The target was a DUF4364 family protein from Bacillota.

Target sequence: MIHDENTNNKLLVLFVLEKLEMPVSEDLLLEMCSIDNNWIPYLYCKQVINEIIQSGLATKISSQSSRTPLVSLTSDGRICLAHFYNDIPLSTQDEVKEFVKQHRINYRKKQEFISDYFKNNDGSYTVSLKIMEVTQTLIDLKLVVATRAIATSIAANWNEKAPEVYRMLYEQLVEN

Starting binder sequence: VRDPARARELIRILMERGKLHIEIVLTSAGLQLRLYLYDDSPENEDLFVELVSLRSGEDEETVRRQRREEYRRMAEILEQ

The predicted pose of the binder on its target:
Amino acid sequence: MIHDENTNNKLLVLFVLEKLEMPVSEDLLLEMCSIDNNWIPYLYCKQVINEIIQSGLATKISSQSSRTPLVSLTSDGRICLAHFYNDIPLSTQDEVKEFVKQHRINYRKKQEFISDYFKNNDGSYTVSLKIMEVTQTLIDLKLVVATRAIATSIAANWNEKAPEVYRMLYEQLVEN
Amino acid sequence: VRDPARARELIRILMERGKLHIEIVLTSAGLQLRLYLYDDSPENEDLFVELVSLRSGEDEETVRRQRREEYRRMAEILEQ
């Protein structure tokens, strides 16, 4: 499908969010897409970020690891990106993947165990647990829990428990 | 899940092709899998539709209809 420039910019930002595999501040997202890589002019990028949040393709969340709200892809944003994935030019996809790969090398090892949690509108907490390999996410778990204390405990234990959880899930879902 | 062995094989194939993203959501109500297909080639779409059908219990034509409605809804949201 052919889209206008603004729609293409929305898809690009959704793709960047998906490839980052983690929530990021709006300022960092602007820096990545406009300043660092010149994919989208700054003012258009700021407008697009606000539009995807307004339309529910992305959302602002509170995180223990950040003093400012972070931008995260929603399930609708993932559905949208999945349906229109091939409308993103391959050269652009490659540029984003290479940038994200370089960024991860600076902060992460080959396999990384990522945990964070954020408060939902209803007062519950979502714990995000990921196992990342340089080129892809191996596991992306979301746990909804009632309290911050439970969320904190799960997130703190992830580094130690992630390999066994991966093996158990793989055995149950793929091999068994 | 109807025919779990076939469903696991389809997951393996699509993940090996790099076209399937899986979110696993654990709630007090139980385990939920959210599946996303990142490539709409006819071959991958057919495998994905079969996978969703096996997991939901709905027939493949119903799954295809639901995906078309989802596509329209997302296109509308994206273009506003």

All structures and binding outcomes below came from computation, and none was measured.

With Y38P, E70Q and I77M installed, the binder was predicted to be inferior to the starting design, which remained the template. The binder's loop residue Tyr38 had hydrogen-bonded to target Glu18 and Arg78 and rested against Ala82 and Tyr85. Proline, short and without a hydroxyl, only grazed this patch. In the binder's third helix, Gln70 kept the contacts of Glu70, and Met77 still touched target Leu57, so losing the tyrosine seemed the likeliest cost.

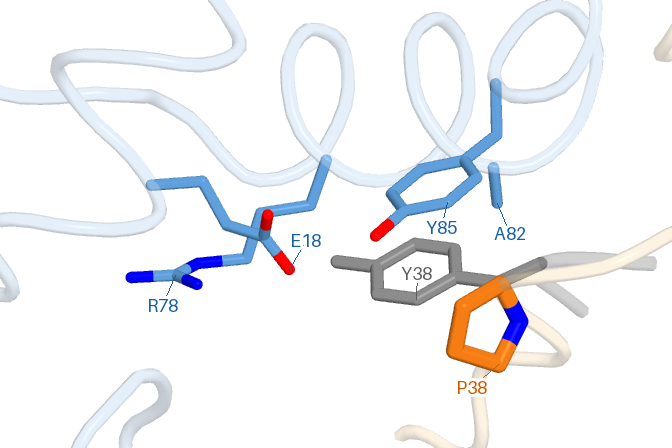
Y38P beside target Glu18, Arg78, Ala82 and Tyr85, with the old side chain gray, the new one orange and target residues blue. In every panel, a dashed line is a polar contact in that particular model; a bond that most other predictions lack is treated as absent in the text.

Following K19R and Y71K, the binder was expected to bind about as strongly as before, and neither substitution was kept. Arg19, in a binder loop, only brushed target Tyr85. Lys71, in the third helix, lost the tyrosine's contact with target Met1 but still lay against His83 and Phe84. Lysine's long aliphatic stem could apparently stand in for the ring.

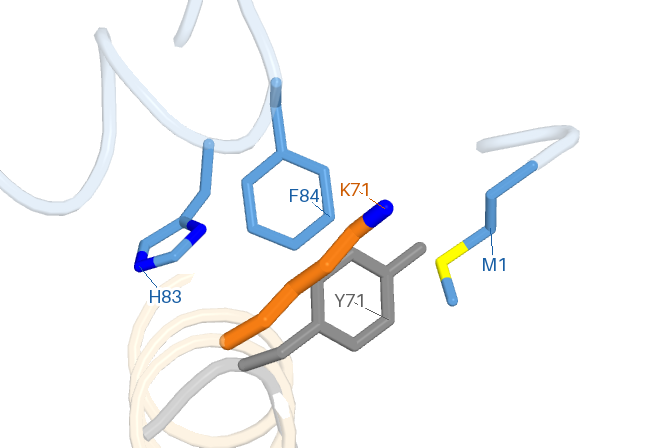
Y71K with target Met1, His83 and Phe84.

For R12Q with E70R, the computed result was weaker binding, and the template stood. In the binder's first helix, Gln12 lost the arginine's contact with target Val174. Arg70 still touched target Ile79 but gave up the glutamate's packing and hydrogen bond with His83, perhaps because arginine cannot accept a hydrogen bond as a carboxylate does. Either loss could have mattered.

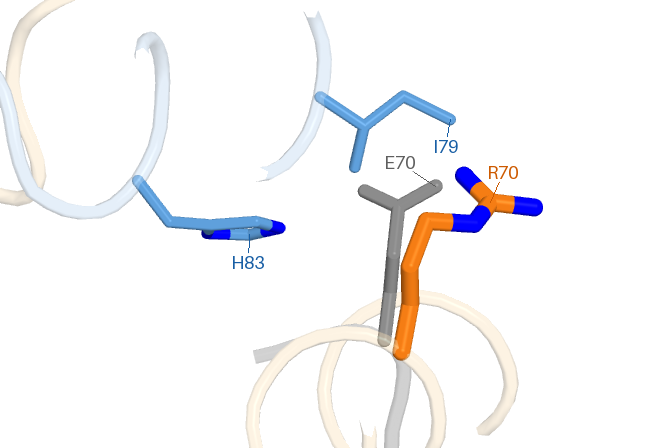
E70R with target Ile79 and His83.

Predicted binding after K19R, I24P and Y71K was better than the template's, and this mutant became the new template. Since K19R and Y71K together had been neutral, the difference pointed to I24P. Ile24, in the binder's first strand, had paired its backbone with target Asp140 and Lys142 and packed against Leu141 and Leu169. Proline lacks the amide hydrogen such pairing needs, and those contacts disappeared. Lost contacts do not explain a gain, though the binder may have settled better without the pairing.

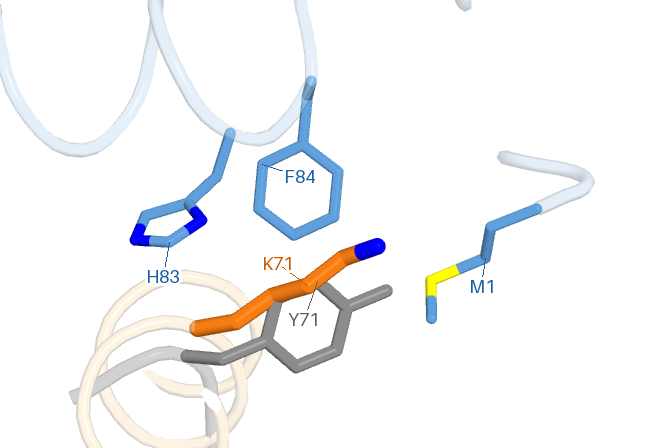
Y71K with target Met1, His83 and Phe84.

Relative to the template, D40Q and R55I made the modelled interaction neither appreciably stronger nor weaker, and both were dropped. In the binder's loop, Asp40 had hydrogen-bonded to target Asn86, whereas Gln40 bonded to the backbone of Ala82, plausibly an even trade. Position 55, in the second helix, had no lasting target contact with either side chain.

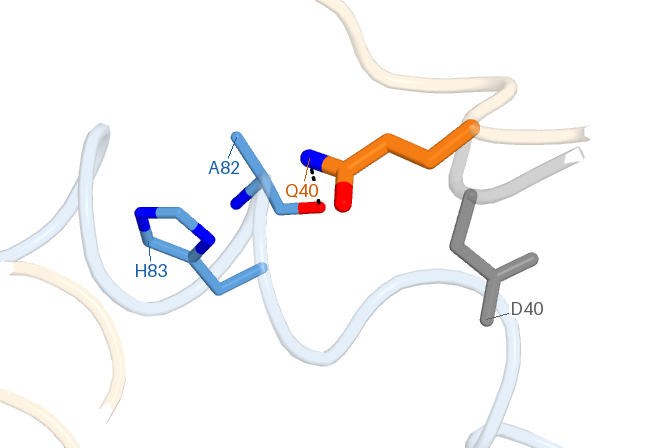
D40Q near target Ala82 and His83, with the old binder laid onto the new pose.

Carrying D39G and E79F, the binder was predicted to be superior, and both substitutions entered the template. The binder's Asp39 had hydrogen-bonded to target Asn86, while Gly39 made a backbone-to-backbone bond with Ala82, possibly because glycine let the loop bend closer. The binder's Arg19 now bonded to Asn86. At the end of the third helix, Glu79 had hardly reached the target, but the Phe79 ring packed against target His3 and Thr7. Either substitution, or both, could have supplied the gain.

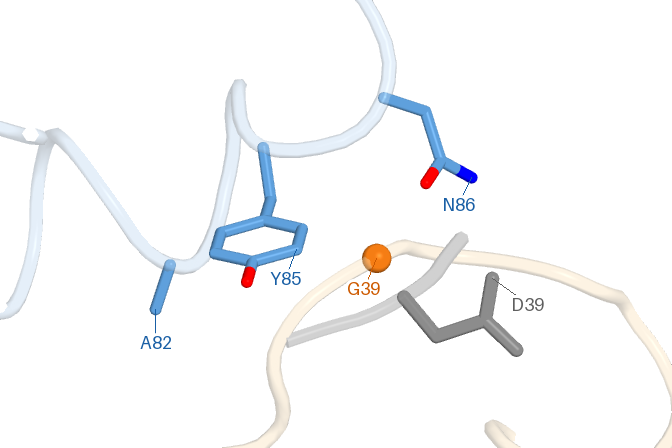
D39G with target Ala82, Tyr85 and Asn86.

After L33D and S41D, the binder was expected to bind more strongly, and both were carried forward. The binder's loop residue Ser41 had only skimmed target Asn86, but Asp41 hydrogen-bonded to it, a natural match between a carboxylate and an amide NH. Position 33, in the second strand, made no persistent target contact before or after. The new bond was the visible explanation, although an indirect effect of Asp33 could not be excluded.

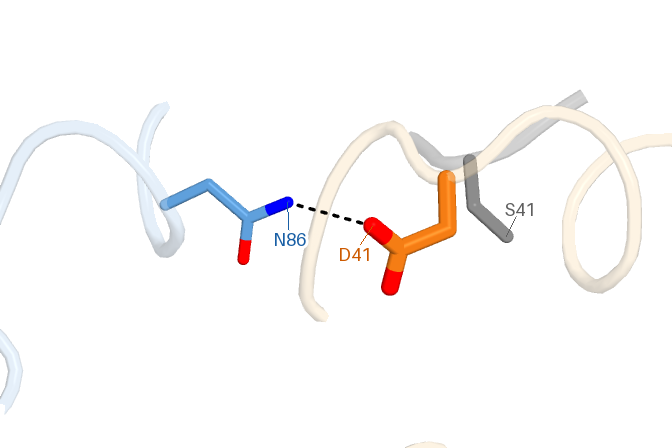
S41D with target Asn86.

The computation for Y38H, E70Q and I77M gave weaker binding, so the template was retained. The binder's His38 kept a hydrogen bond to target Glu18 and packed against Ala82 and Tyr85, but the shorter side chain did not bond to Arg78. The binder's His21 also lost hold of Arg78. Gln70 preserved the glutamate's contacts and Met77 added target Gly56 and Asp76, which suggested that the trouble lay around Arg78.

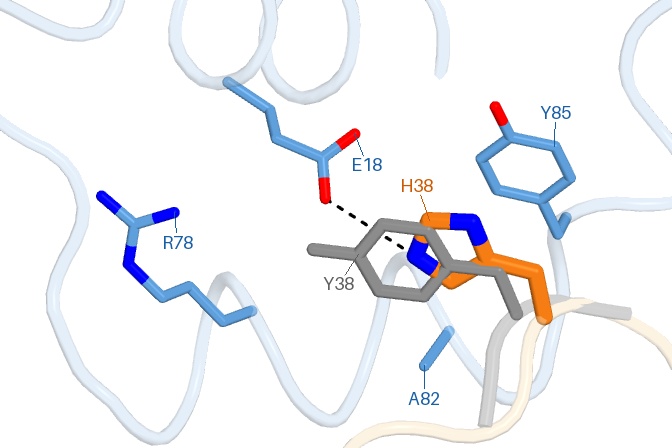
Y38H with target Glu18, Arg78, Ala82 and Tyr85.

With Y38F and K71E, predicted binding was worse than the template's, and the pair was discarded. The binder's Phe38 still packed against target Ala82 and Tyr85, but without the hydroxyl it bonded to neither Glu18 nor Arg78. Glu71 kept target His83 and lost Phe84, perhaps because its shorter, charged side chain offered less nonpolar surface. The hydroxyl looked valuable, but this mutant did not isolate it.

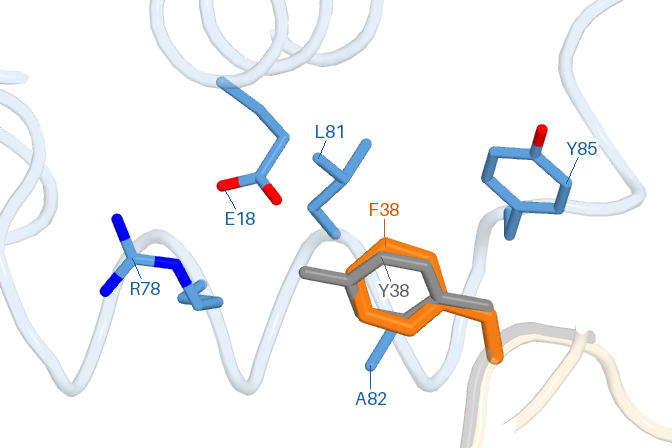
Y38F with target Glu18, Arg78, Leu81, Ala82 and Tyr85.

Compared with the template, L26E and Y36K made the modelled interaction much weaker, and neither was adopted. In the binder's first strand, Leu26 had by now formed a backbone hydrogen bond to target Gln172, which Glu26 lacked. In the second strand, Tyr36 had lain against target Arg78 and Ile79. Lys36 scarcely reached them, probably suffering from both the missing ring and a positive charge near the arginine. The binder's His21 and Tyr38 also lost their bonds to Arg78.

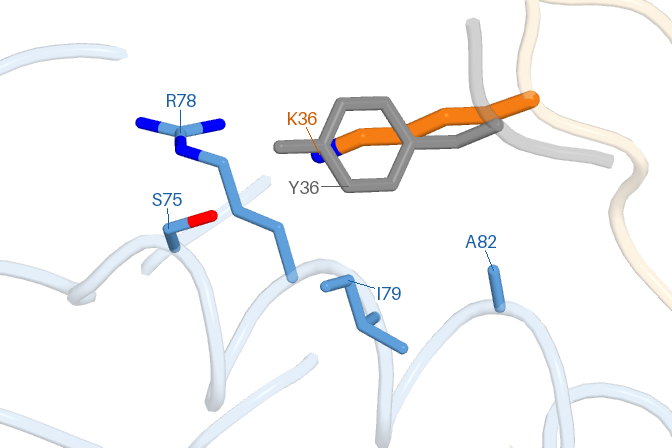
Y36K with target Ser75, Arg78, Ile79 and Ala82.

With P24I, R67W and Q80S in place, the binder was predicted to be far inferior, leaving the template unchanged. The binder's Ile24 exchanged the proline's backbone bond to target Gln172 for renewed pairing with Asp140 and Lys142. This brought the binder's Glu23 near the like-charged target Asp140, while its Arg34 lost a bond to target Ser75. Trp67, in the third helix, packed against target His83, and position 80 stayed marginal. The result fitted the earlier hint that the strand pairing was unfavorable, although Trp67 or Ser80 may have contributed.

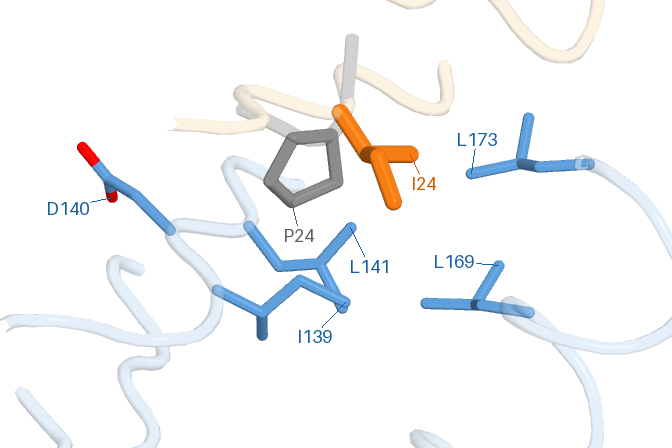
P24I with target Ile139, Asp140, Leu141, Leu169 and Leu173, with the old binder laid onto the new pose.

Following R34Y, Y38I and F79W, the binder was expected to bind more weakly, and the mutant was set aside. In the second strand, Tyr34 lost the arginine's hydrogen bond to target Ser75. Ile38, branched and nonpolar, retained only target Tyr85 from the tyrosine's patch. The bulkier Trp79 lay against target Ile2 and His3 instead of His3 and Thr7. Each substitution gave something up, so none could be singled out.

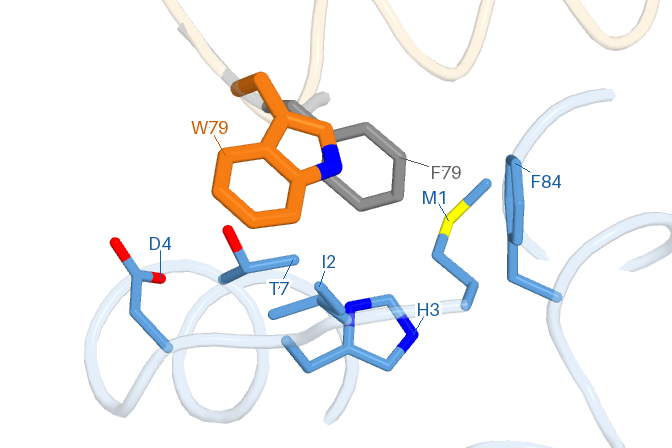
F79W with target Met1, Ile2, His3, Asp4, Thr7 and Phe84.

For K71P with L78I, computed binding was much weaker, and the template stayed. The binder's Leu78 had nestled among target Thr7, Lys10, Leu11, Cys80 and Phe84. Ile78 kept most of these but missed Phe84, and Pro71 lost Phe84 too. Proline tends to disrupt helices and beta-branched isoleucine suits them less than leucine, so the third helix may have suffered in shape as well as packing.

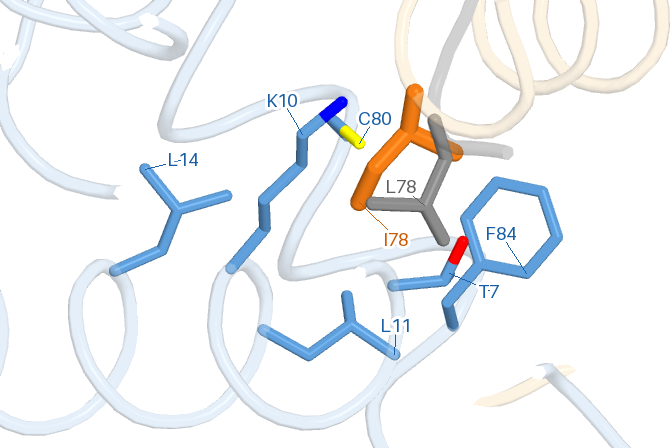
L78I with target Thr7, Lys10, Leu11, Leu14, Cys80 and Phe84.

Predicted binding after Y38E and G39S was far worse than the template's, and both were rejected. The binder's Glu38 touched only target Tyr85, losing the tyrosine's hydrogen bonds and bringing a negative charge toward target Glu18. Ser39 kept the backbone bond to target Ala82 and added one to Asn86, but the binder's Arg19 and Asp40 lost their bonds to Asn86. Glu38 seemed the more probable cause.

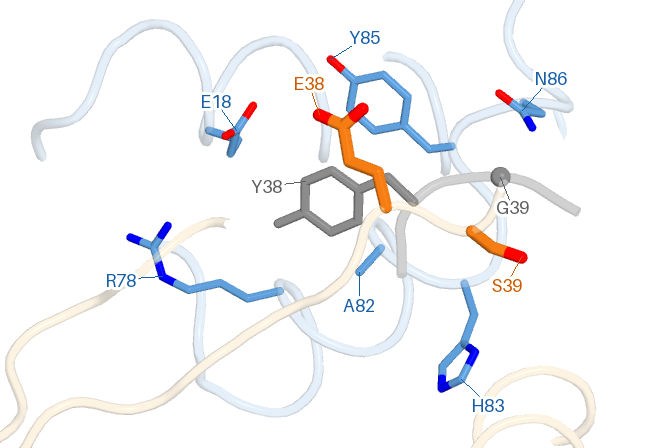
Y38E and G39S with target Glu18, Arg78, Ala82, His83, Tyr85 and Asn86.

Against the template, Y38M and D41T made the modelled interaction much weaker, so neither was taken up. The binder's Met38 packed against target Leu81, Ala82 and Tyr85 but did not replace the hydroxyl's bonds. Thr41 lost the aspartate's bond to target Asn86, and neighboring Asp40 lost its own. Nonpolar packing apparently could not make up for the polar contacts missing along this loop.

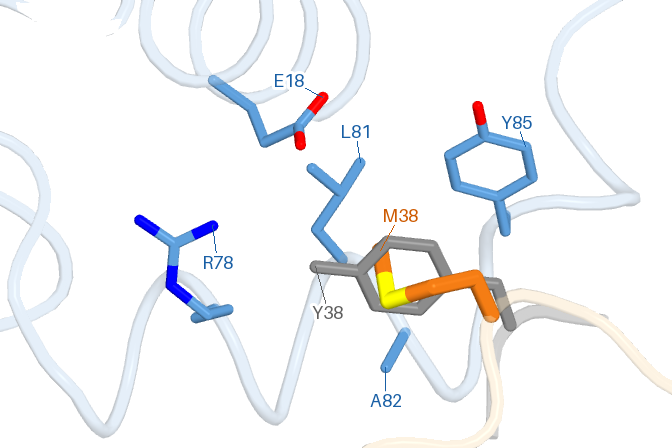
Y38M with target Glu18, Arg78, Leu81, Ala82 and Tyr85.

Bearing D40A, E70H and M74A, the binder was predicted to be far inferior, and the template held. The binder's Ala40 lost the bond to target Asn86, as did its Asp41, while His70 made only glancing contact with target Ile79 and His83. Met74 had spanned target Asp76, Ile79 and Cys80, but alanine reached only Cys80, probably leaving a gap under the third helix. The separate costs could not be told apart.

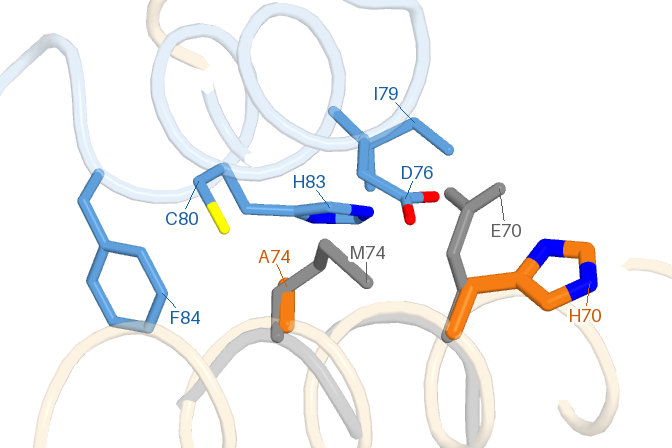
M74A and E70H with target Asp76, Ile79, Cys80, His83 and Phe84.

The best design overall combined K19R, I24P, L33D, D39G, S41D, Y71K and E79F. It was predicted to bind far better than the start, with a confidently modelled interface.

Final binder sequence: VRDPARARELIRILMERGRLHIEPVLTSAGLQDRLYLYGDDPENEDLFVELVSLRSGEDEETVRRQRREEKRRMAEILFQ

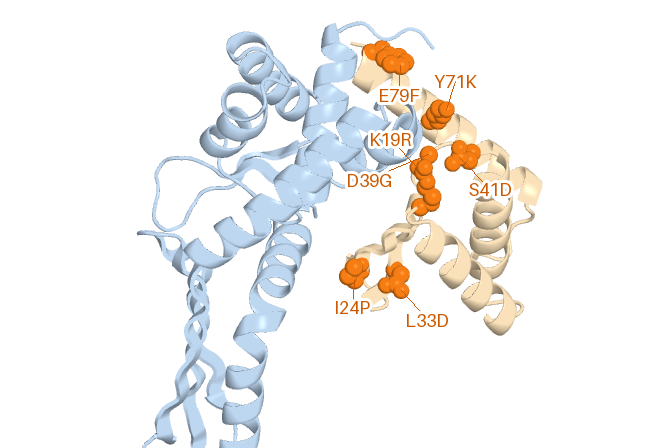
The whole final complex, with the target pale blue, the binder pale orange and side chains that differ from the start as orange spheres.

The predictions favored a binder that gripped the target from Ser75 to Asn86, along with the nearby Thr7, Lys10, Leu11 and Glu18. In the binder's third helix, that meant nonpolar bulk from Met74 and Leu78, Phe79 against target His3 and Thr7, a hydrogen-bond acceptor such as Glu70 for target His83, and lysine or tyrosine at 71 to reach target Phe84.

In the binder's strands and loops, they favored Tyr36 over target Arg78 and Ile79, Arg34 toward Ser75, and Tyr38, whose ring packed while its hydroxyl bonded to Glu18 and Arg78. Every mutant that replaced Tyr38 fared worse, though always alongside other substitutions. Gly39 suited a close approach to target Ala82, with polar partners for Asn86 at binder positions 19, 40 and 41, and proline was preferred at 24.

The predictions argued against restoring the strand pairing with target Asp140 and Lys142, placing like charges beside target Arg78 or Glu18, shrinking binder Met74, or putting proline in the third helix, though these substitutions were all tested in combination with others.